The target, a post-transcriptional regulator from Bacillales: MESKYNSKLKKQQERELLDEYHKLVTEQALEPLYQSFIEWKQGELPYFELTERIHLFHKKNQEIYKDFEYTGRQELVLLAKMKLGRLTKEEILEYSWLLERWGYEDNNS

The starting binder, a nanobody (VHH): QVQLVESGGGLVQVGGSLRLSCVVSGSFFEYAVVGWYRQAPGKRREMVADINAFGKTKYAGSVKGRFTISRDNAKKTSYLQMNNVKPEDTGVYYCRLELLSEYWGQGTQVTVSS

A model of the two together, with the target as the first chain:
């Protein structure tokens, strides 16, 4: 009973983690577009350049969706933890070989 | 699924140069190890070069000093600059991406002629 409950809790927590990382990545891509809208409204950006920046964001967002959809669950969870600063000591130890390959450095040794 | 598309292969004269490109979609490219492998007819696929997320590179001894691997994370693209090519560089060149799993492109042919 507790094992089944803990498994459901872990899956819920992983889903929330991935949603948080997806939100972070998407909002980072949105920020340049928001700035472009400000520039256009101030008369500093022509309308046709703004429409191009909307198009570029749409392409970027399609790539973000593919990144989150196509990346394997285990590696996506690990990446999200790495980027959000939520790797445990145990996870760093267990996956040190992989994190090292990804360019992760946990401070100077 | 994750897609890797190589381009830039073709015929090149001995001593010449060629630049290969690999465009990736559907993966977190910026954190992956990206590499180039090659296979000549009748031989095993061999590592040529790879580059990790921090830009650290490794090269096969046979290409060291002649080939340069690089990456452009904004374009999700890896490049292999092949200089001073030799007949033994002839083969199909494959792009490889490794996050946890590994993914391969379809390959691009490089033929070195005298």

The site is mostly helical. The target offers a largely hydrophobic patch (Tyr21, Phe68, Leu76, Leu79, Met82), a loop carrying Tyr70 and Thr71, and a helix ending in Arg101 and Trp102, with charged residues such as Asp67, Glu75 and Lys83 around them. The nanobody approaches with its three binding loops, CDR1 to CDR3, while its framework Lys76 forms salt bridges with target Glu63 and Asp67.

Residues are numbered sequentially along each chain, without an antibody numbering scheme. Replacements are always in the binder, and each design is built on and compared with the baseline, the best design so far. All structures and outcomes are computed, and none has been tested by experiment.

What happens with p.Tyr31Ala in CDR1 and p.Leu100Ser in CDR3?

Result: The design ranks far worse. In the baseline, binder Tyr31 lies against target Leu79, Met82 and Lys83 and hydrogen-bonds to that lysine, while binder Leu100 rests on target Gln74, Glu75, Trp97 and Leu98. Alanine gives up the ring and hydroxyl, and serine is small and polar. The variant has no reliable pose, and either replacement could be responsible.

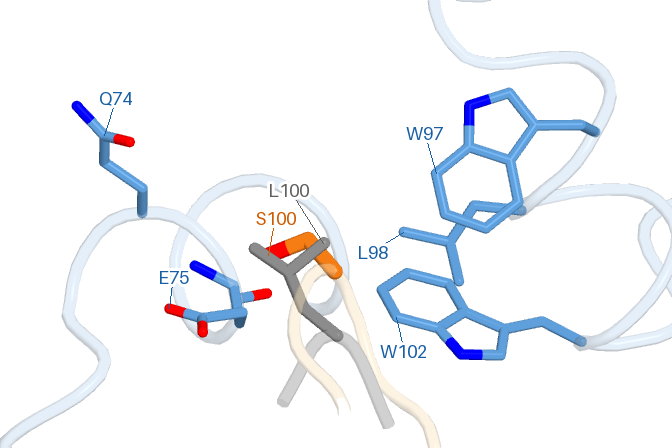
p.Leu100Ser beside target Gln74, Glu75, Trp97 and Leu98, with the old side chain gray, the new one orange and target residues blue. Here and below, any dashes link polar atoms that lie close in one sampled model; the text goes by what most predictions agree on, which may be fewer bonds.

How do p.Gly26Ser and p.Tyr31Trp, both in CDR1, fare?

Result: They are predicted to weaken binding greatly. Binder Gly26 only grazes the target around Asp67 and Thr71, and serine may restrict the loop's backbone. Tryptophan keeps position 31 aromatic, but is bulkier and lacks the hydroxyl that could pair with target Lys83. With no settled complex, both explanations remain guesses.

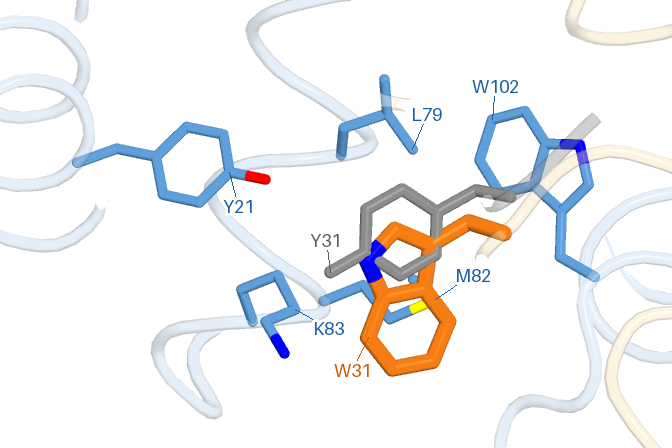
p.Tyr31Trp with target Leu79, Met82, Lys83 and Trp102.

What about p.Phe28Val in CDR1 with p.Leu99Trp in CDR3?

Result: Predicted affinity is much lower. Binder Phe28 nestles among target Tyr21, Asp67, Phe68, Thr71, Leu76 and Leu79, and binder Leu99 meets target Glu75, Leu79 and Trp102. Valine may underfill the first space, or tryptophan crowd the second. The variant cannot be placed with confidence.

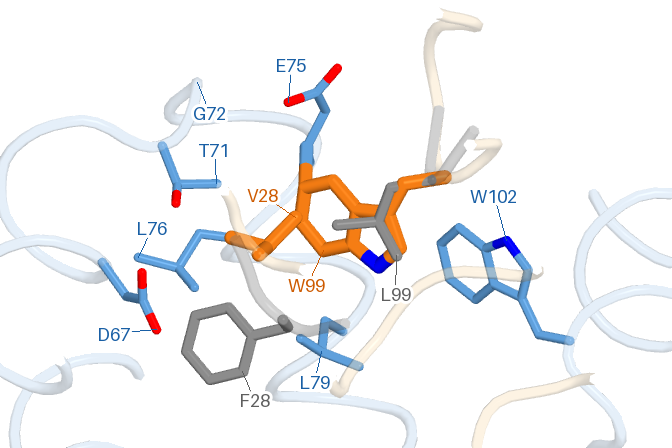
p.Phe28Val and p.Leu99Trp near target Asp67, Glu75, Leu76, Leu79 and Trp102.

What follows from p.Ser27Ile in CDR1 and p.Ala53Val in CDR2?

Result: This design ranks better and becomes the baseline. Binder Ile27 keeps the backbone hydrogen bond that serine made to target Asp67. Binder Val53 leans on target Arg101, which alanine hardly reached, plausibly using the nonpolar part of the arginine.

The interface also shifts. Binder Gly26 gains a backbone hydrogen bond with target Thr71, and binder Leu100 reaches target Tyr95. Binder Tyr31 stops packing against target Met82 and Lys83 and gains a backbone hydrogen bond to target Trp102, while binder Leu99 loses its own. This comparison cannot divide the credit between the replacements.

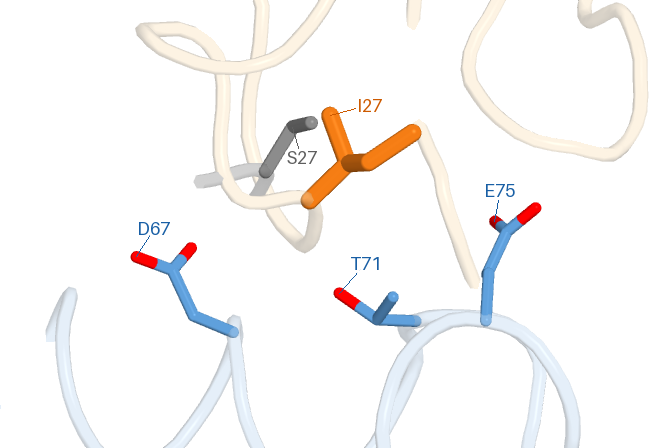
p.Ser27Ile with target Asp67, Thr71 and Glu75.

How does the binder respond to p.Phe28Tyr together with p.Phe54Trp in CDR2?

Result: It is predicted to bind far more weakly, with no dependable pose. Tyrosine would bring a hydroxyl into the mostly nonpolar surroundings of binder Phe28, where it may lack a partner. Tryptophan enlarges binder Phe54, which lies against target Arg101 and Gly103. Keeping both positions aromatic is not enough.

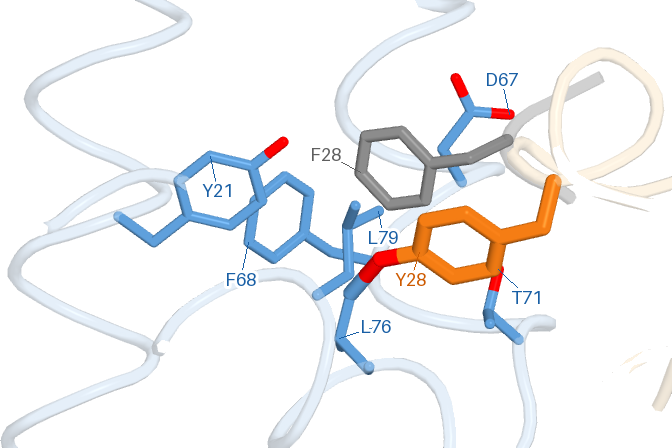
p.Phe28Tyr among target Tyr21, Phe68, Leu76 and Leu79.

What does p.Ile27Ser do alone?

Result: It ranks far worse, and the pose becomes uncertain. This reversal isolates position 27: with binder Val53 present, isoleucine matters. The contacts do not explain why, since its backbone hydrogen bond to target Asp67 is one serine also made in the starting design. The branched side chain may help shape CDR1.

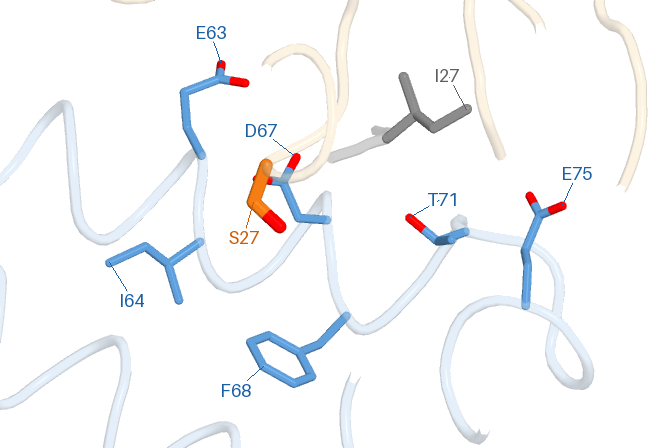
p.Ile27Ser laid onto the earlier design's pose, near target Glu63, Asp67 and Thr71.

What is the effect of p.Tyr31Leu with p.Leu100Ser?

Result: Predicted affinity falls sharply, and no clear binding arrangement emerges. Binder Tyr31 now rests on target Leu79 and Trp102 and still hydrogen-bonds to target Lys83. Leucine keeps a hydrophobic side chain there but no hydroxyl. Serine again replaces binder Leu100 beside target Trp97 and Leu98, so the two effects remain entangled.

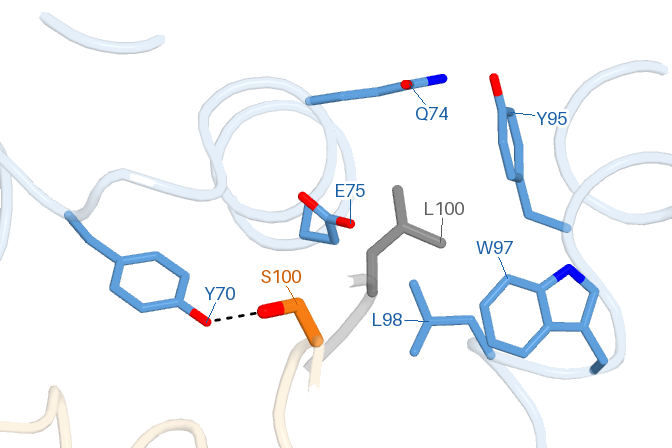
p.Leu100Ser with target Glu75, Tyr95, Trp97 and Leu98.

Does p.Val33Ile in CDR1 make a difference?

Result: The design ranks about the same, and the baseline keeps valine. Both side chains rest against target Arg101. The extra carbon finds no new partner, which suggests that a little more hydrophobic bulk adds nothing here.

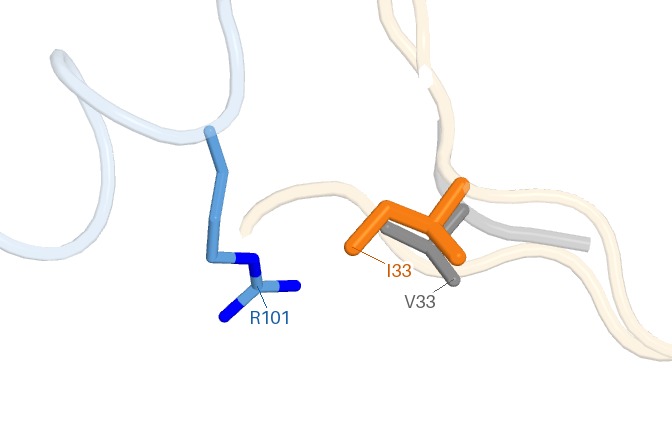
p.Val33Ile beside target Arg101.

How do the neighbouring replacements p.Ile27Leu and p.Phe28Trp turn out?

Result: The pair is predicted to weaken binding severely. Leucine moves the branch of binder Ile27 away from the backbone that bonds to target Asp67. Tryptophan may be too large for the space by target Phe68, Leu76 and Leu79. The model offers no trustworthy pose to tell these possibilities apart.

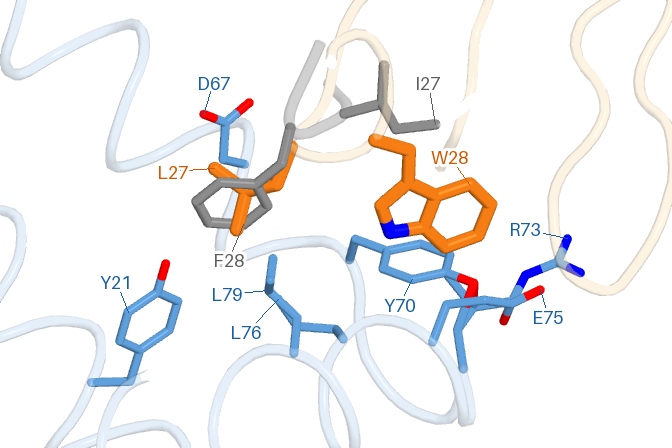
p.Ile27Leu and p.Phe28Trp near target Tyr21, Asp67, Leu76 and Leu79.

What comes of p.Ile27Gln with p.Leu100Tyr?

Result: This design ranks far below the baseline, and its placement is unresolved. Glutamine makes binder position 27 polar and flexible next to target Asp67. Tyrosine puts a large, rigid ring where binder Leu100 meets target Glu75, Tyr95, Trp97 and Leu98. Either could disturb its loop.

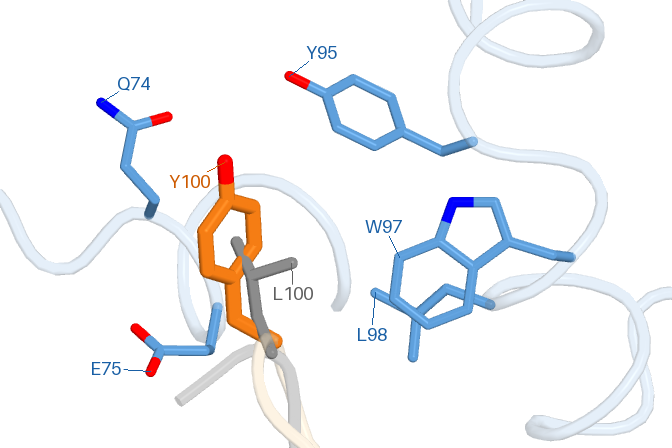
p.Leu100Tyr with target Glu75, Tyr95, Trp97 and Leu98.

What happens when CDR1 takes p.Phe28His and p.Tyr31Gln?

Result: Much weaker binding is predicted, without a convincing pose. Binder Phe28 and Tyr31 both cover target Leu79, and the new side chains are smaller and more polar. Glutamine could in principle hydrogen-bond to target Lys83, but the pair probably covers the hydrophobic patch poorly.

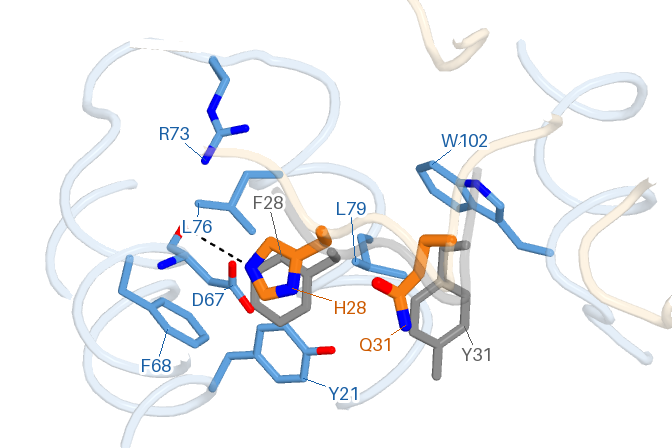
p.Phe28His and p.Tyr31Gln near target Tyr21, Phe68, Leu79 and Trp102.

And p.Phe28Asp with p.Leu100Asn?

Result: Predicted affinity is far lower. Aspartate would put a negative charge into the nonpolar surroundings of binder Phe28, close to the acidic target Asp67, which is likely to be costly. Asparagine brings a polar amide to the place of binder Leu100, by target Leu98. No firm pose shows what each contributes.

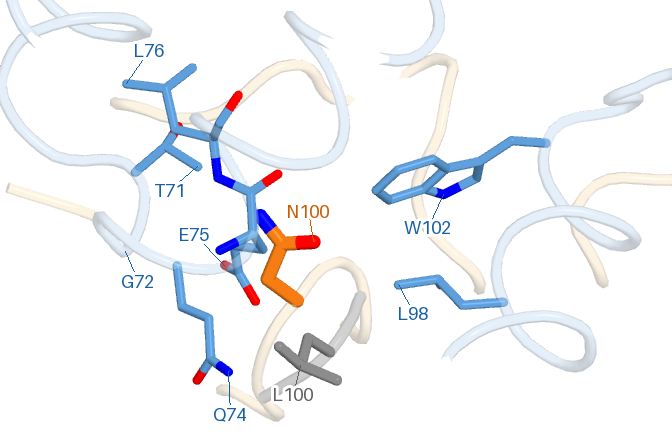
p.Leu100Asn laid onto the earlier design's pose, near target Gln74, Glu75 and Leu98.

How does p.Ile27Ser combine with p.Tyr31Leu?

Result: The combination ranks far worse and has no well-defined pose. Leucine cannot reproduce the side-chain hydrogen bond from binder Tyr31 to target Lys83. However, p.Ile27Ser already causes a large drop by itself, so this says little about position 31.

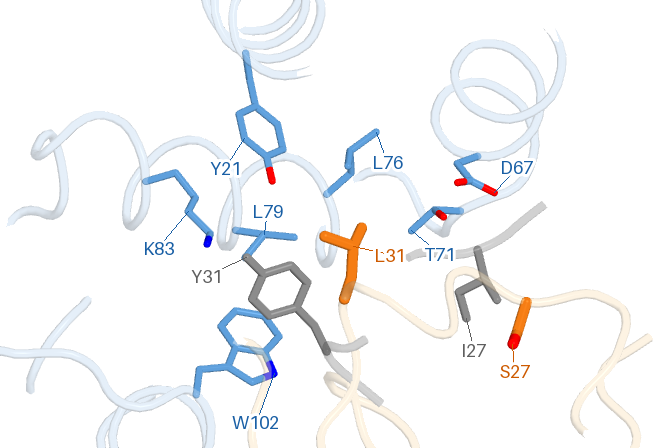
p.Ile27Ser and p.Tyr31Leu near target Asp67, Leu79, Lys83 and Trp102.

What do the charged replacements p.Val53Asp and p.Tyr103Arg, the latter in CDR3, do?

Result: The design is predicted to bind much more weakly, and its pose is in doubt. Binder Val53 rests on target Arg101, while binder Tyr103 lies against target Glu75 and hydrogen-bonds to it and to the backbone of target Gly72. The new charges look complementary to target Arg101 and Glu75, but salt bridges need suitable geometry, and these may not repay the lost packing.

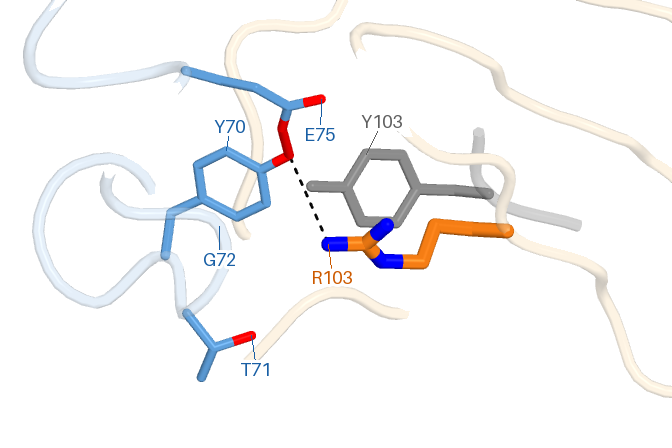
p.Tyr103Arg with target Tyr70, Thr71, Gly72 and Glu75.

What is the outcome of p.Gly26Ala with p.Leu99Phe?

Result: The ranking is far worse, with no reliable complex. The backbone of binder Gly26 pairs with that of target Thr71, and even a methyl group might disturb this approach. Phenylalanine may be too bulky where binder Leu99 meets target Glu75 and Trp102. Neither cause is isolated.

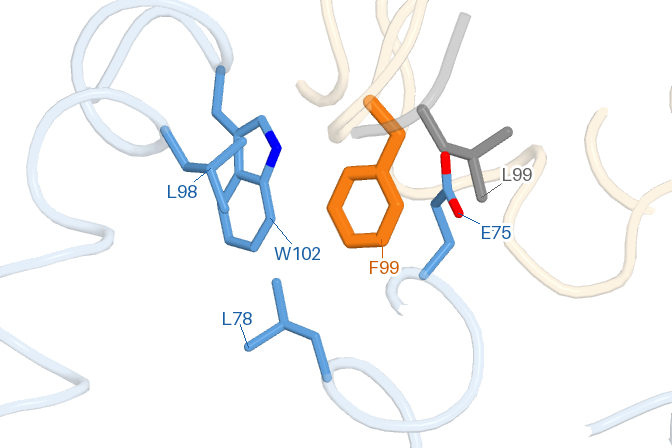
p.Leu99Phe with target Glu75, Leu78, Leu98 and Trp102.

What does p.Tyr103Asp do by itself?

Result: Predicted affinity is lower. Binder Asp103 makes no lasting contact, giving up tyrosine's hydrogen bonds to target Gly72 and Glu75 and its packing on Glu75. It is shorter and may be repelled by that glutamate. The loss spreads: binder Gly26 and Phe28 let go of target Thr71, and binder Ser101 loses its backbone hydrogen bond to target Glu75.

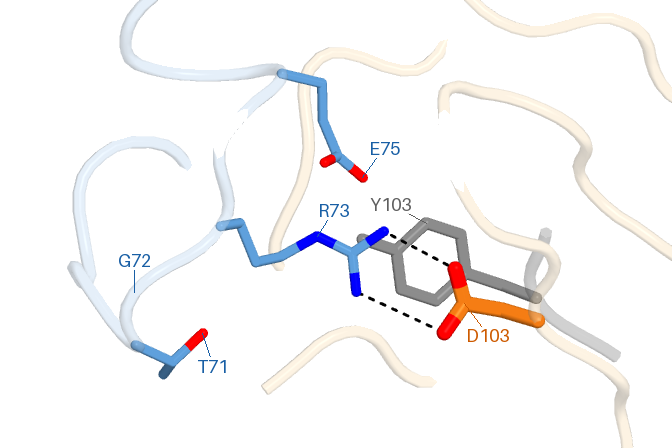
p.Tyr103Asp with target Thr71, Gly72, Arg73 and Glu75.

What is the effect of p.Leu100Gly alone?

Result: The design is predicted to bind more tightly and becomes the baseline. Binder Gly100 merely brushes target Glu75 and Leu98, giving up leucine's packing and its backbone hydrogen bond to Glu75. Binder Tyr31 regains its packing on target Met82 and Lys83. Meanwhile, binder Gly26 loses its bond to target Thr71, and binder Phe54 and Tyr103 stop packing on target Arg101 and Glu75, respectively.

The contacts alone do not explain the gain. Glycine's backbone freedom may let the binder settle differently. Leucine's packing is evidently dispensable, so its loss alone is a poor explanation for the earlier designs that changed this position.

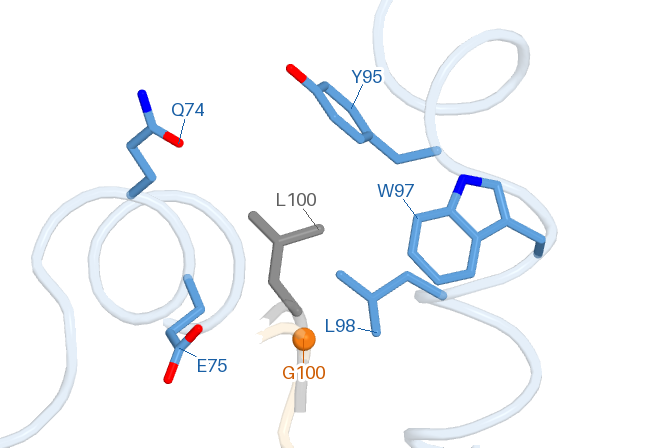
p.Leu100Gly with target Gln74, Glu75, Tyr95, Trp97 and Leu98.

How does p.Val33Glu fare with p.Glu98Ser in CDR3?

Result: The design ranks better, and both replacements are kept. Binder Val33 has no steady contact in the preceding baseline, whereas Glu33 forms a salt bridge with target Arg101. Binder position 98 trades its own salt bridge to that arginine for a hydrogen bond from serine. The negative charge thus moves from CDR3 to CDR1, perhaps to a better angle, though neither replacement is tested alone.

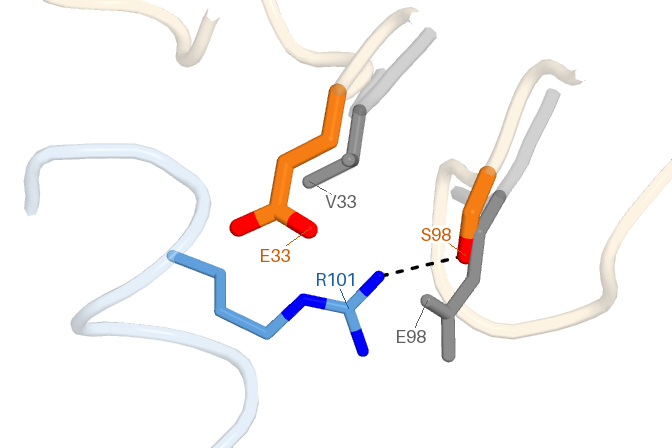
p.Val33Glu and p.Glu98Ser around target Arg101.

The best design overall carries p.Ser27Ile, p.Val33Glu, p.Ala53Val, p.Glu98Ser and p.Leu100Gly. It ranks far better than the start, and its interface is predicted with confidence.

Its sequence: QVQLVESGGGLVQVGGSLRLSCVVSGIFFEYAEVGWYRQAPGKRREMVADINVFGKTKYAGSVKGRFTISRDNAKKTSYLQMNNVKPEDTGVYYCRLSLGSEYWGQGTQVTVSS

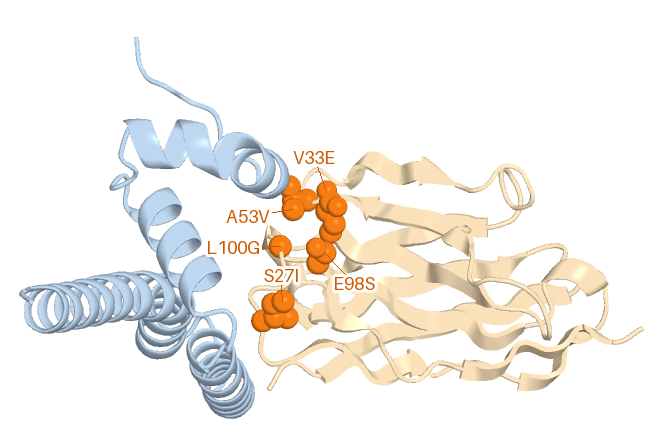
The whole final complex, with the target pale blue, the binder pale orange and the side chains that differ from the start as orange spheres.

Against this target, the predictions favor aromatic cover for the hydrophobic patch: binder Phe28 against target Tyr21, Phe68, Leu76 and Leu79, and binder Tyr31 against target Leu79, Met82, Lys83 and Trp102, with a hydrogen bond to the lysine. Around target Arg101 they favor an acid at binder position 33, a small hydrogen-bonding residue at 98 and a compact hydrophobic one at 53. Target Tyr70 ends up surrounded by binder Val2, Ile27, Leu99 and Tyr103, with Leu99 also meeting target Trp102. Binder Ser101 hydrogen-bonds to target Glu75, binder Lys76 keeps its salt bridges to target Glu63 and Asp67, and glycine is preferred to leucine at binder position 100.

The clearest things to avoid are serine at binder position 27 alongside Val53, and aspartate at 103. Every design that alters binder Gly26, Phe28, Tyr31, Phe54 or Leu99 also ranks far worse, but always with a second replacement, so the predictions favor keeping these residues without proving that each is essential.